The target was a peptidase C39 domain-containing protein from Bacteroidales. Its site ran from a helical region near the N-terminus across a surface of strands and loops, where hydrophobic side chains lay among charged ones.

Target sequence: MLSPVIKKLLENKLGKDIRYSSDIEHLSFDIEKHTNQRIGVNTIKRLLGLIEGIKEPRLYTLDTIARYLDFKNWDEMLDSLDERGNSDFSTIEEIDIQALKTGDKIRFTYSPDRVVSIEYIGNNRFIVIGSENSKLLLNDTIEVNHFVLNYPLIITNVIRNDVSMGKFTAGKISGITSLFIL

The binder was a 71-residue minibinder with two helices, a connecting loop and an acidic tail.

Starting sequence: QNVKDMTDEEFEEWVDRQFAKARKVRKMKRRARRMKRLGLAAERLERRIERAQRRIWKVAKEKLSQVPEDD

All structures and effects on binding described here came from computational prediction, not from laboratory measurement. Each variant was made from the running best, initially the starting design, and compared with it.

## Variant 1: R23Y

Predicted affinity after R23Y stood above that of the starting design. In the binder's first helix, R23 had formed a salt bridge with target E94 and a hydrogen bond with target H146. Tyrosine gave up the salt bridge but kept the hydrogen bond, and lay against target E94, H146 and V148. Its ring probably suited this partly nonpolar patch, and the edit was carried forward.

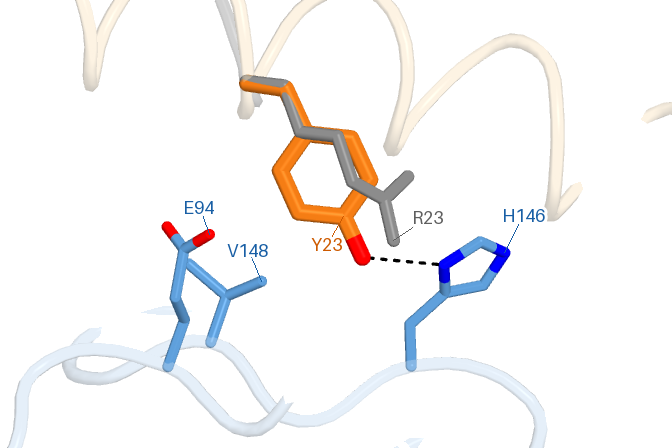
R23Y beside target E94, H146 and V148, with the old side chain gray, the new one orange and target residues blue. Dashes in these pictures mark polar contacts in a single prediction; the description keeps to bonds found in a majority of the models.

## Variant 2: A41I

Modelled engagement of the target by the A41I variant waned sharply. In the connecting loop, binder A41 had touched target M1 and shared a backbone hydrogen bond with it. With isoleucine, no reliable bound arrangement emerged. A bulky hydrophobic side chain may have disturbed the loop or crowded the target's N-terminus.

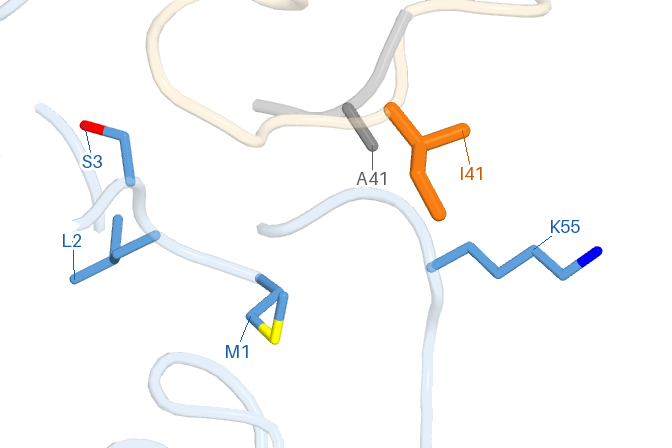
A41I with target M1, L2, S3 and K55.

## Variant 3: A41L/P68E

A41L/P68E was a large predicted regression from the running best. Both original residues had made backbone hydrogen bonds, binder A41 to target M1 and binder P68 to target T169. The variant could not be placed with confidence. Hydrophobic bulk in the loop was again a suspect, but so was a tail loosened by losing proline.

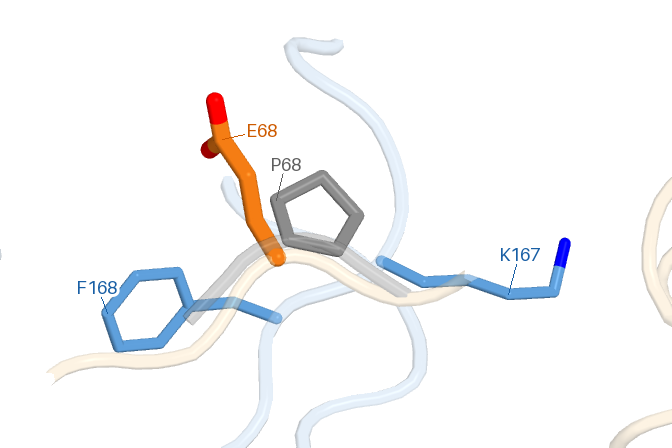
P68E near target K167 and F168.

## Variant 4: R33P

Once R33P was introduced, the design was predicted to bind far more weakly. Binder R33 had paired with target E93, and the variant had no dependable position on the target. Proline lacks the amide hydrogen that a helix needs, so it probably distorted the first helix as well as removing a salt bridge.

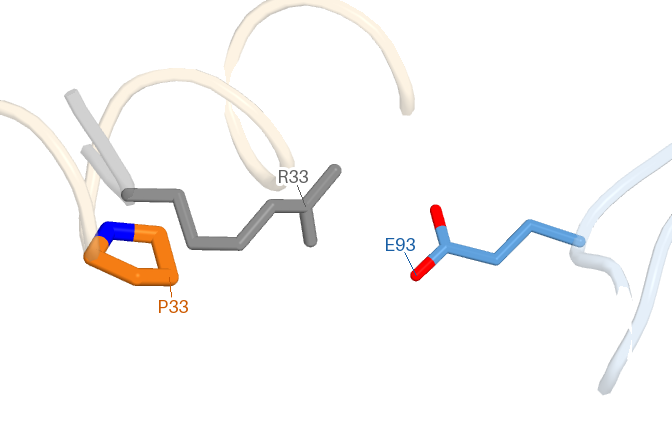
R33P and target E93.

## Variant 5: Q53F/S65R

The pair Q53F/S65R underperformed the running best by a wide margin in the predictions. In the second helix, binder Q53 had rested on target Y151, while binder S65 had only grazed target K172. No trustworthy complex was obtained, so the contacts could not show which edit did the harm or why.

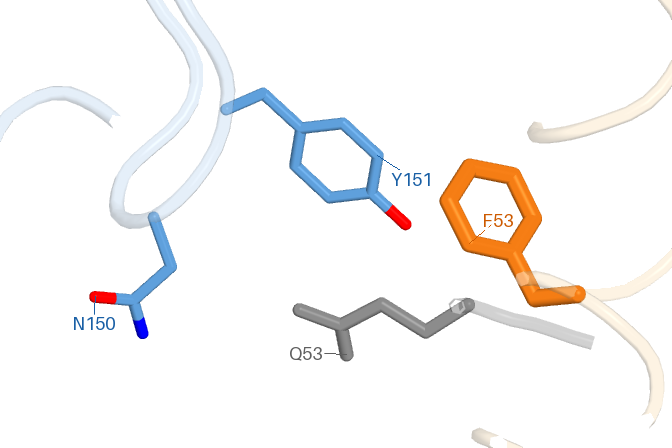
Q53F beside target N150 and Y151.

## Variant 6: E69S

Computed affinity after E69S rose above that of the running best. In the tail, binder E69 had formed a salt bridge with target K172. Serine hydrogen-bonded to that lysine instead and also touched target T169, while neighbouring contacts shifted with both gains and losses. A small polar side chain may have let the tail settle closer. E69S joined R23Y in the running best.

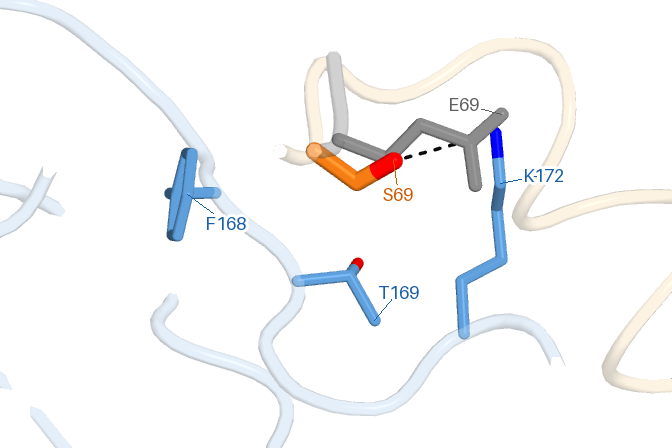
E69S with target F168, T169 and K172.

## Variant 7: A60L

With A60L, predicted engagement of the target intensified greatly. Binder A60, in the second helix, had made no consistent contact, whereas leucine reached target P152. The longer side chain probably filled a gap over this hydrophobic surface, burying more of it with a residue well suited to a helix. The edit was kept.

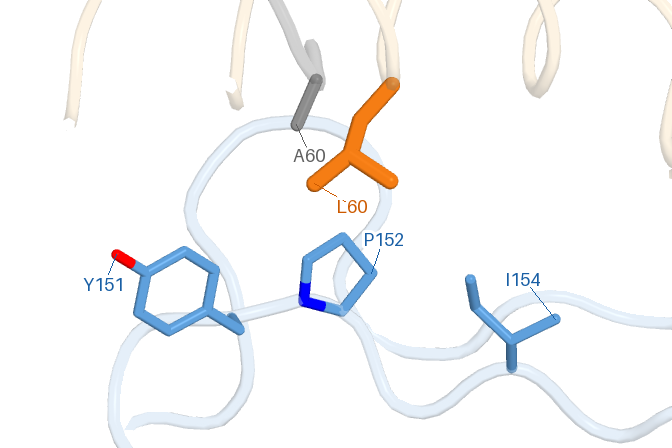
A60L near target Y151, P152 and I154.

## Variant 8: L64F

L64F marked a steep computed decline from the running best. Binder L64, in the second helix, had nestled against target P152, I154 and K172. Phenylalanine retained only the packing with I154, although a backbone hydrogen bond to K172 appeared. Binder S69 also lost its hydrogen bond to that lysine. The rigid ring seemed a poor fit, despite being hydrophobic too.

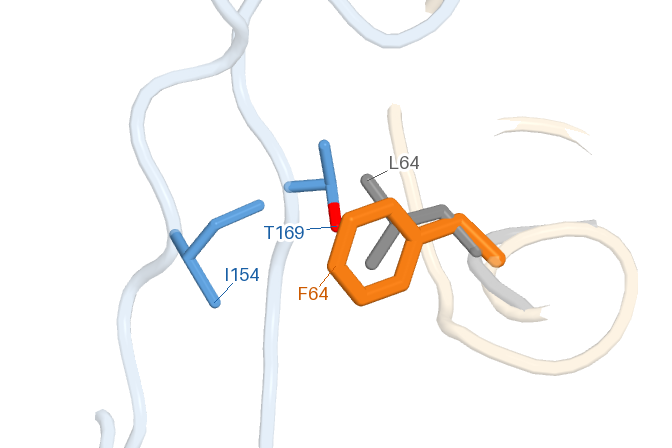
L64F with target I154 and T169.

## Variant 9: R26K

With R26K in place, modelled binding became neither appreciably tighter nor weaker. In the first helix, binder R26 had formed salt bridges with target E93 and E94. Lysine kept the first, added contact with target Y151 and hydrogen-bonded to the backbone of target L149. Gains and losses apparently balanced, and the edit was not retained.

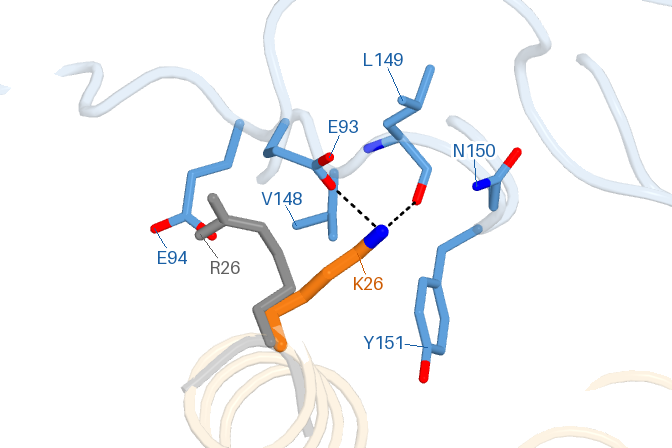
R26K among target E93, E94, V148, L149 and Y151.

## Variant 10: L64V/D70T

L64V/D70T fell short of the running best in predicted binding. Valine no longer reached target P152. In the tail, threonine kept a hydrogen bond to target Y110 and made backbone bonds with target K135 and T169, but lost aspartate's salt bridge to target R114. Binder S69 lost its contacts too. Either edit could have been responsible.

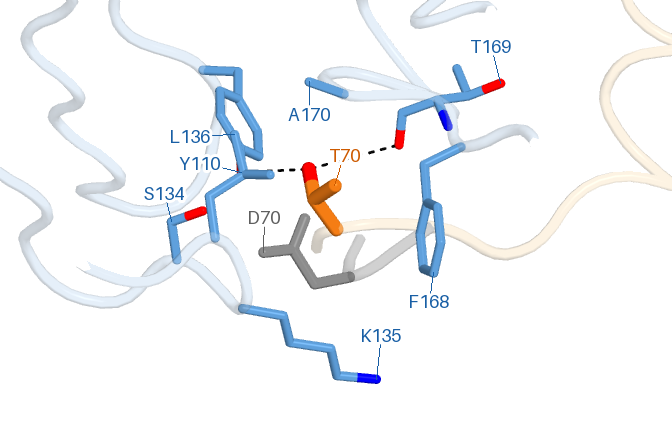
D70T with target Y110, K135, L136, F168 and T169.

## Variant 11: S69M

Expected affinity after S69M stood below that of the running best. Methionine traded serine's hydrogen bond to target K172 for packing against target M165 and F168. Binder P68 lost its backbone bond to target T169, which methionine took over, and binder D70 left target Y110. The larger side chain seemed to pull the tail into a less favorable alignment.

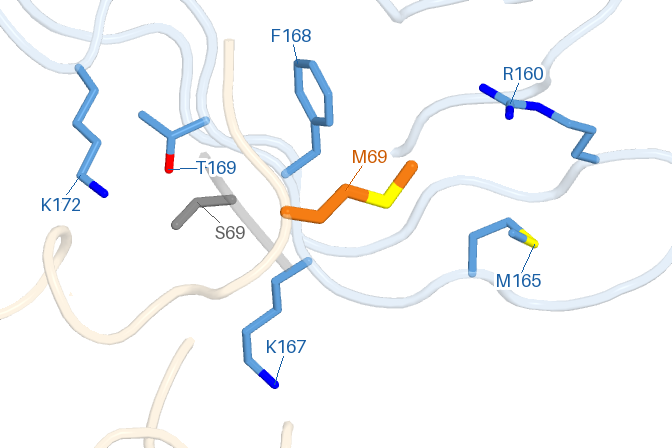
S69M near target M165, F168, T169 and K172.

## Variant 12: L38M

Modelled engagement by the L38M variant persisted essentially unchanged. At the end of the binder's first helix, leucine and methionine alike only brushed target L62, W74 and L78. With so little contact, exchanging similar hydrophobic residues probably had little to alter. Leucine stayed.

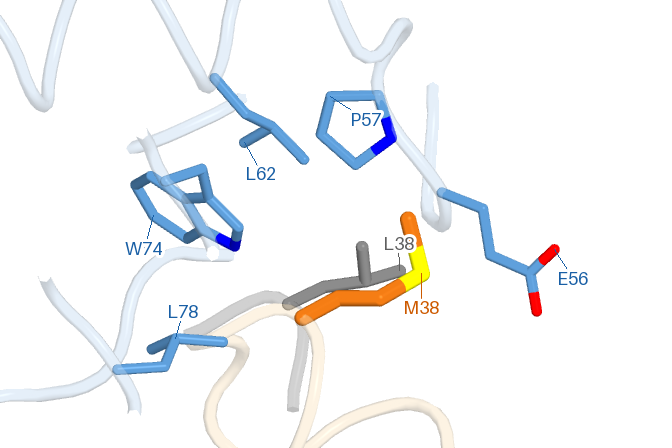
L38M with target L62, W74 and L78.

## Variant 13: R37E/S69M

R37E/S69M was a predicted step down from the running best. Binder R37, in the first helix, had made glancing contact with target L78, and glutamate found no steady partner. Methionine only skimmed the target, losing serine's hydrogen bond, while binder D70 lost some contact with target R114. Since S69M alone had also fared worse, R37E could not be assigned any blame.

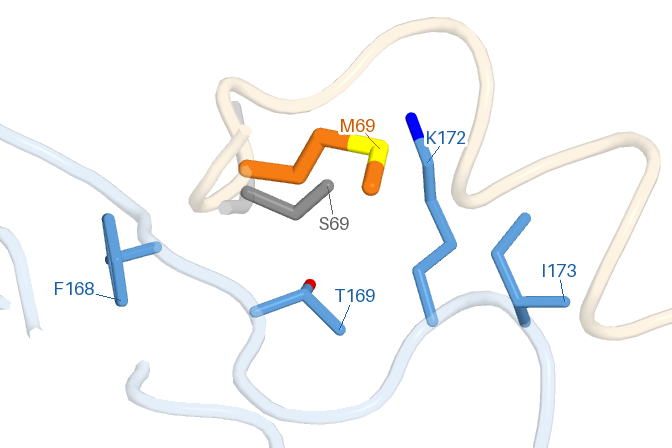
S69M beside target F168, T169, K172 and I173.

## Variant 14: F19N

Once F19N was introduced, the design was expected to bind more weakly. From the first helix, binder F19 had spanned target H146, V148, Y151 and I154, of which asparagine touched only H146. The small polar amide probably left uncovered a hydrophobic patch that the ring had shielded from water.

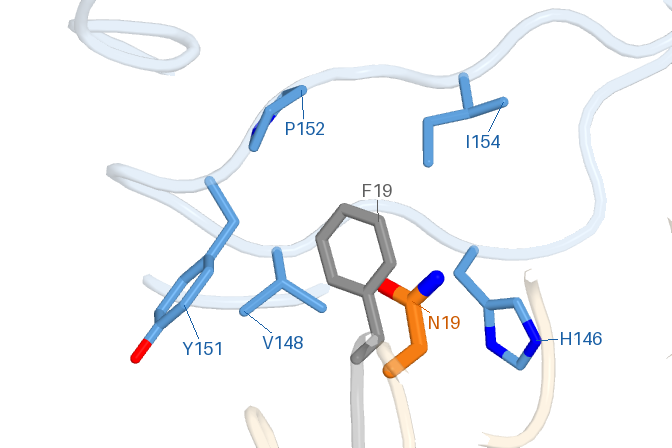
F19N with target H146, V148, Y151 and I154.

## Variant 15: R26L/A41D

R26L/A41D outperformed the running best in computed binding. Leucine lay against target E93 and E94 without arginine's salt bridges, while binder R30 gained one to E93. Binder A41 had by now no steady target contact, and aspartate restored the packing and backbone hydrogen bond with target M1. Short, polar aspartate may have suited this loop better than isoleucine or leucine, but neither edit was tested alone. Both were carried forward.

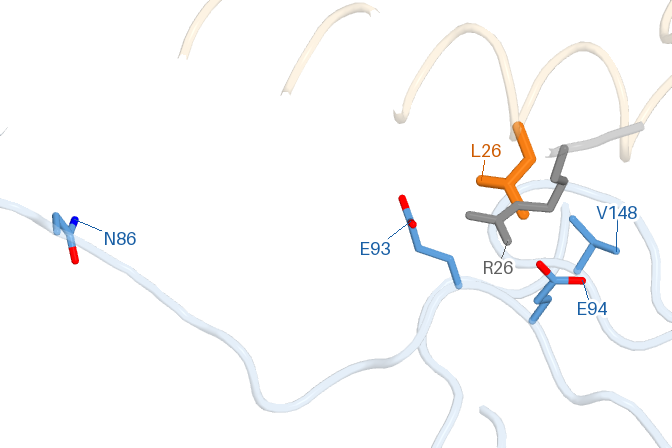
R26L near target E93, E94 and V148.

## Variant 16: R37L

Predicted affinity after R37L stood about level with that of the running best. Binder R37 had lightly touched target W74 and L78, whereas leucine settled against target S3, I6 and L78. Meanwhile binder L40 lost contact with target M1, perhaps cancelling the gain. The edit was not kept.

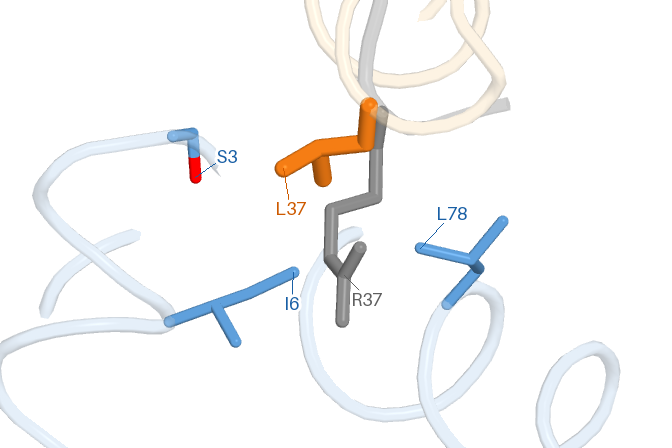
R37L with target S3, I6 and L78.

## What the target favored

The best design overall carried R23Y/R26L/A41D/A60L/E69S. It was predicted to bind far better than the start, with a confidently modelled interface.

Final sequence: QNVKDMTDEEFEEWVDRQFAKAYKVLKMKRRARRMKRLGLDAERLERRIERAQRRIWKVLKEKLSQVPSDD

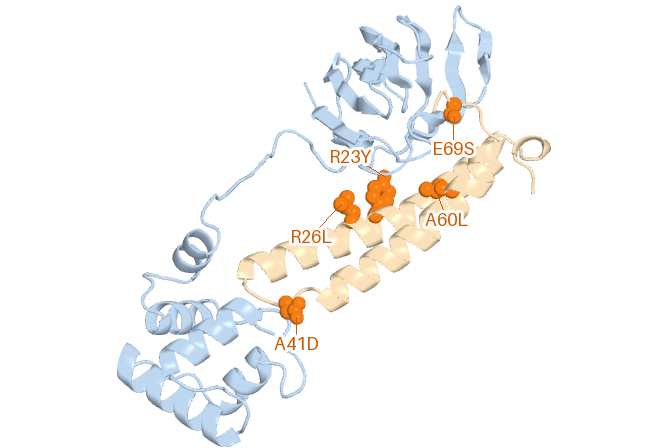
The final complex, with the target pale blue, the binder pale orange and side chains that differ from the start as orange spheres.

The predictions favored well-fitted hydrophobic cover of target V148, Y151, P152 and I154. On the binder, this meant an aromatic ring at 19 and leucines at 60 and 64, supported by F11 and W57, which were never varied. Shape mattered, since alanine at 60 and phenylalanine at 64 both fared far worse than leucine. At the edge of the patch, tyrosine at binder position 23 combined packing with a hydrogen bond to target H146.

In the binder's tail, the predictions favored a polar network: a small hydrogen-bonding serine at 69 facing target K172, the backbone of P68 paired with target T169, and D70 engaging target Y110 and R114. The case for proline and aspartate was less direct, because each was changed only alongside another edit. The same caution applied to leucine at binder position 26 and aspartate at 41, which were favored as a pair.

The predictions argued against proline within the first helix, a small polar residue at 19, bulky hydrophobic residues at 41 and methionine at 69. Hydrophobic replacements at binder positions 37 and 38 brought no predicted benefit, even where they added contact.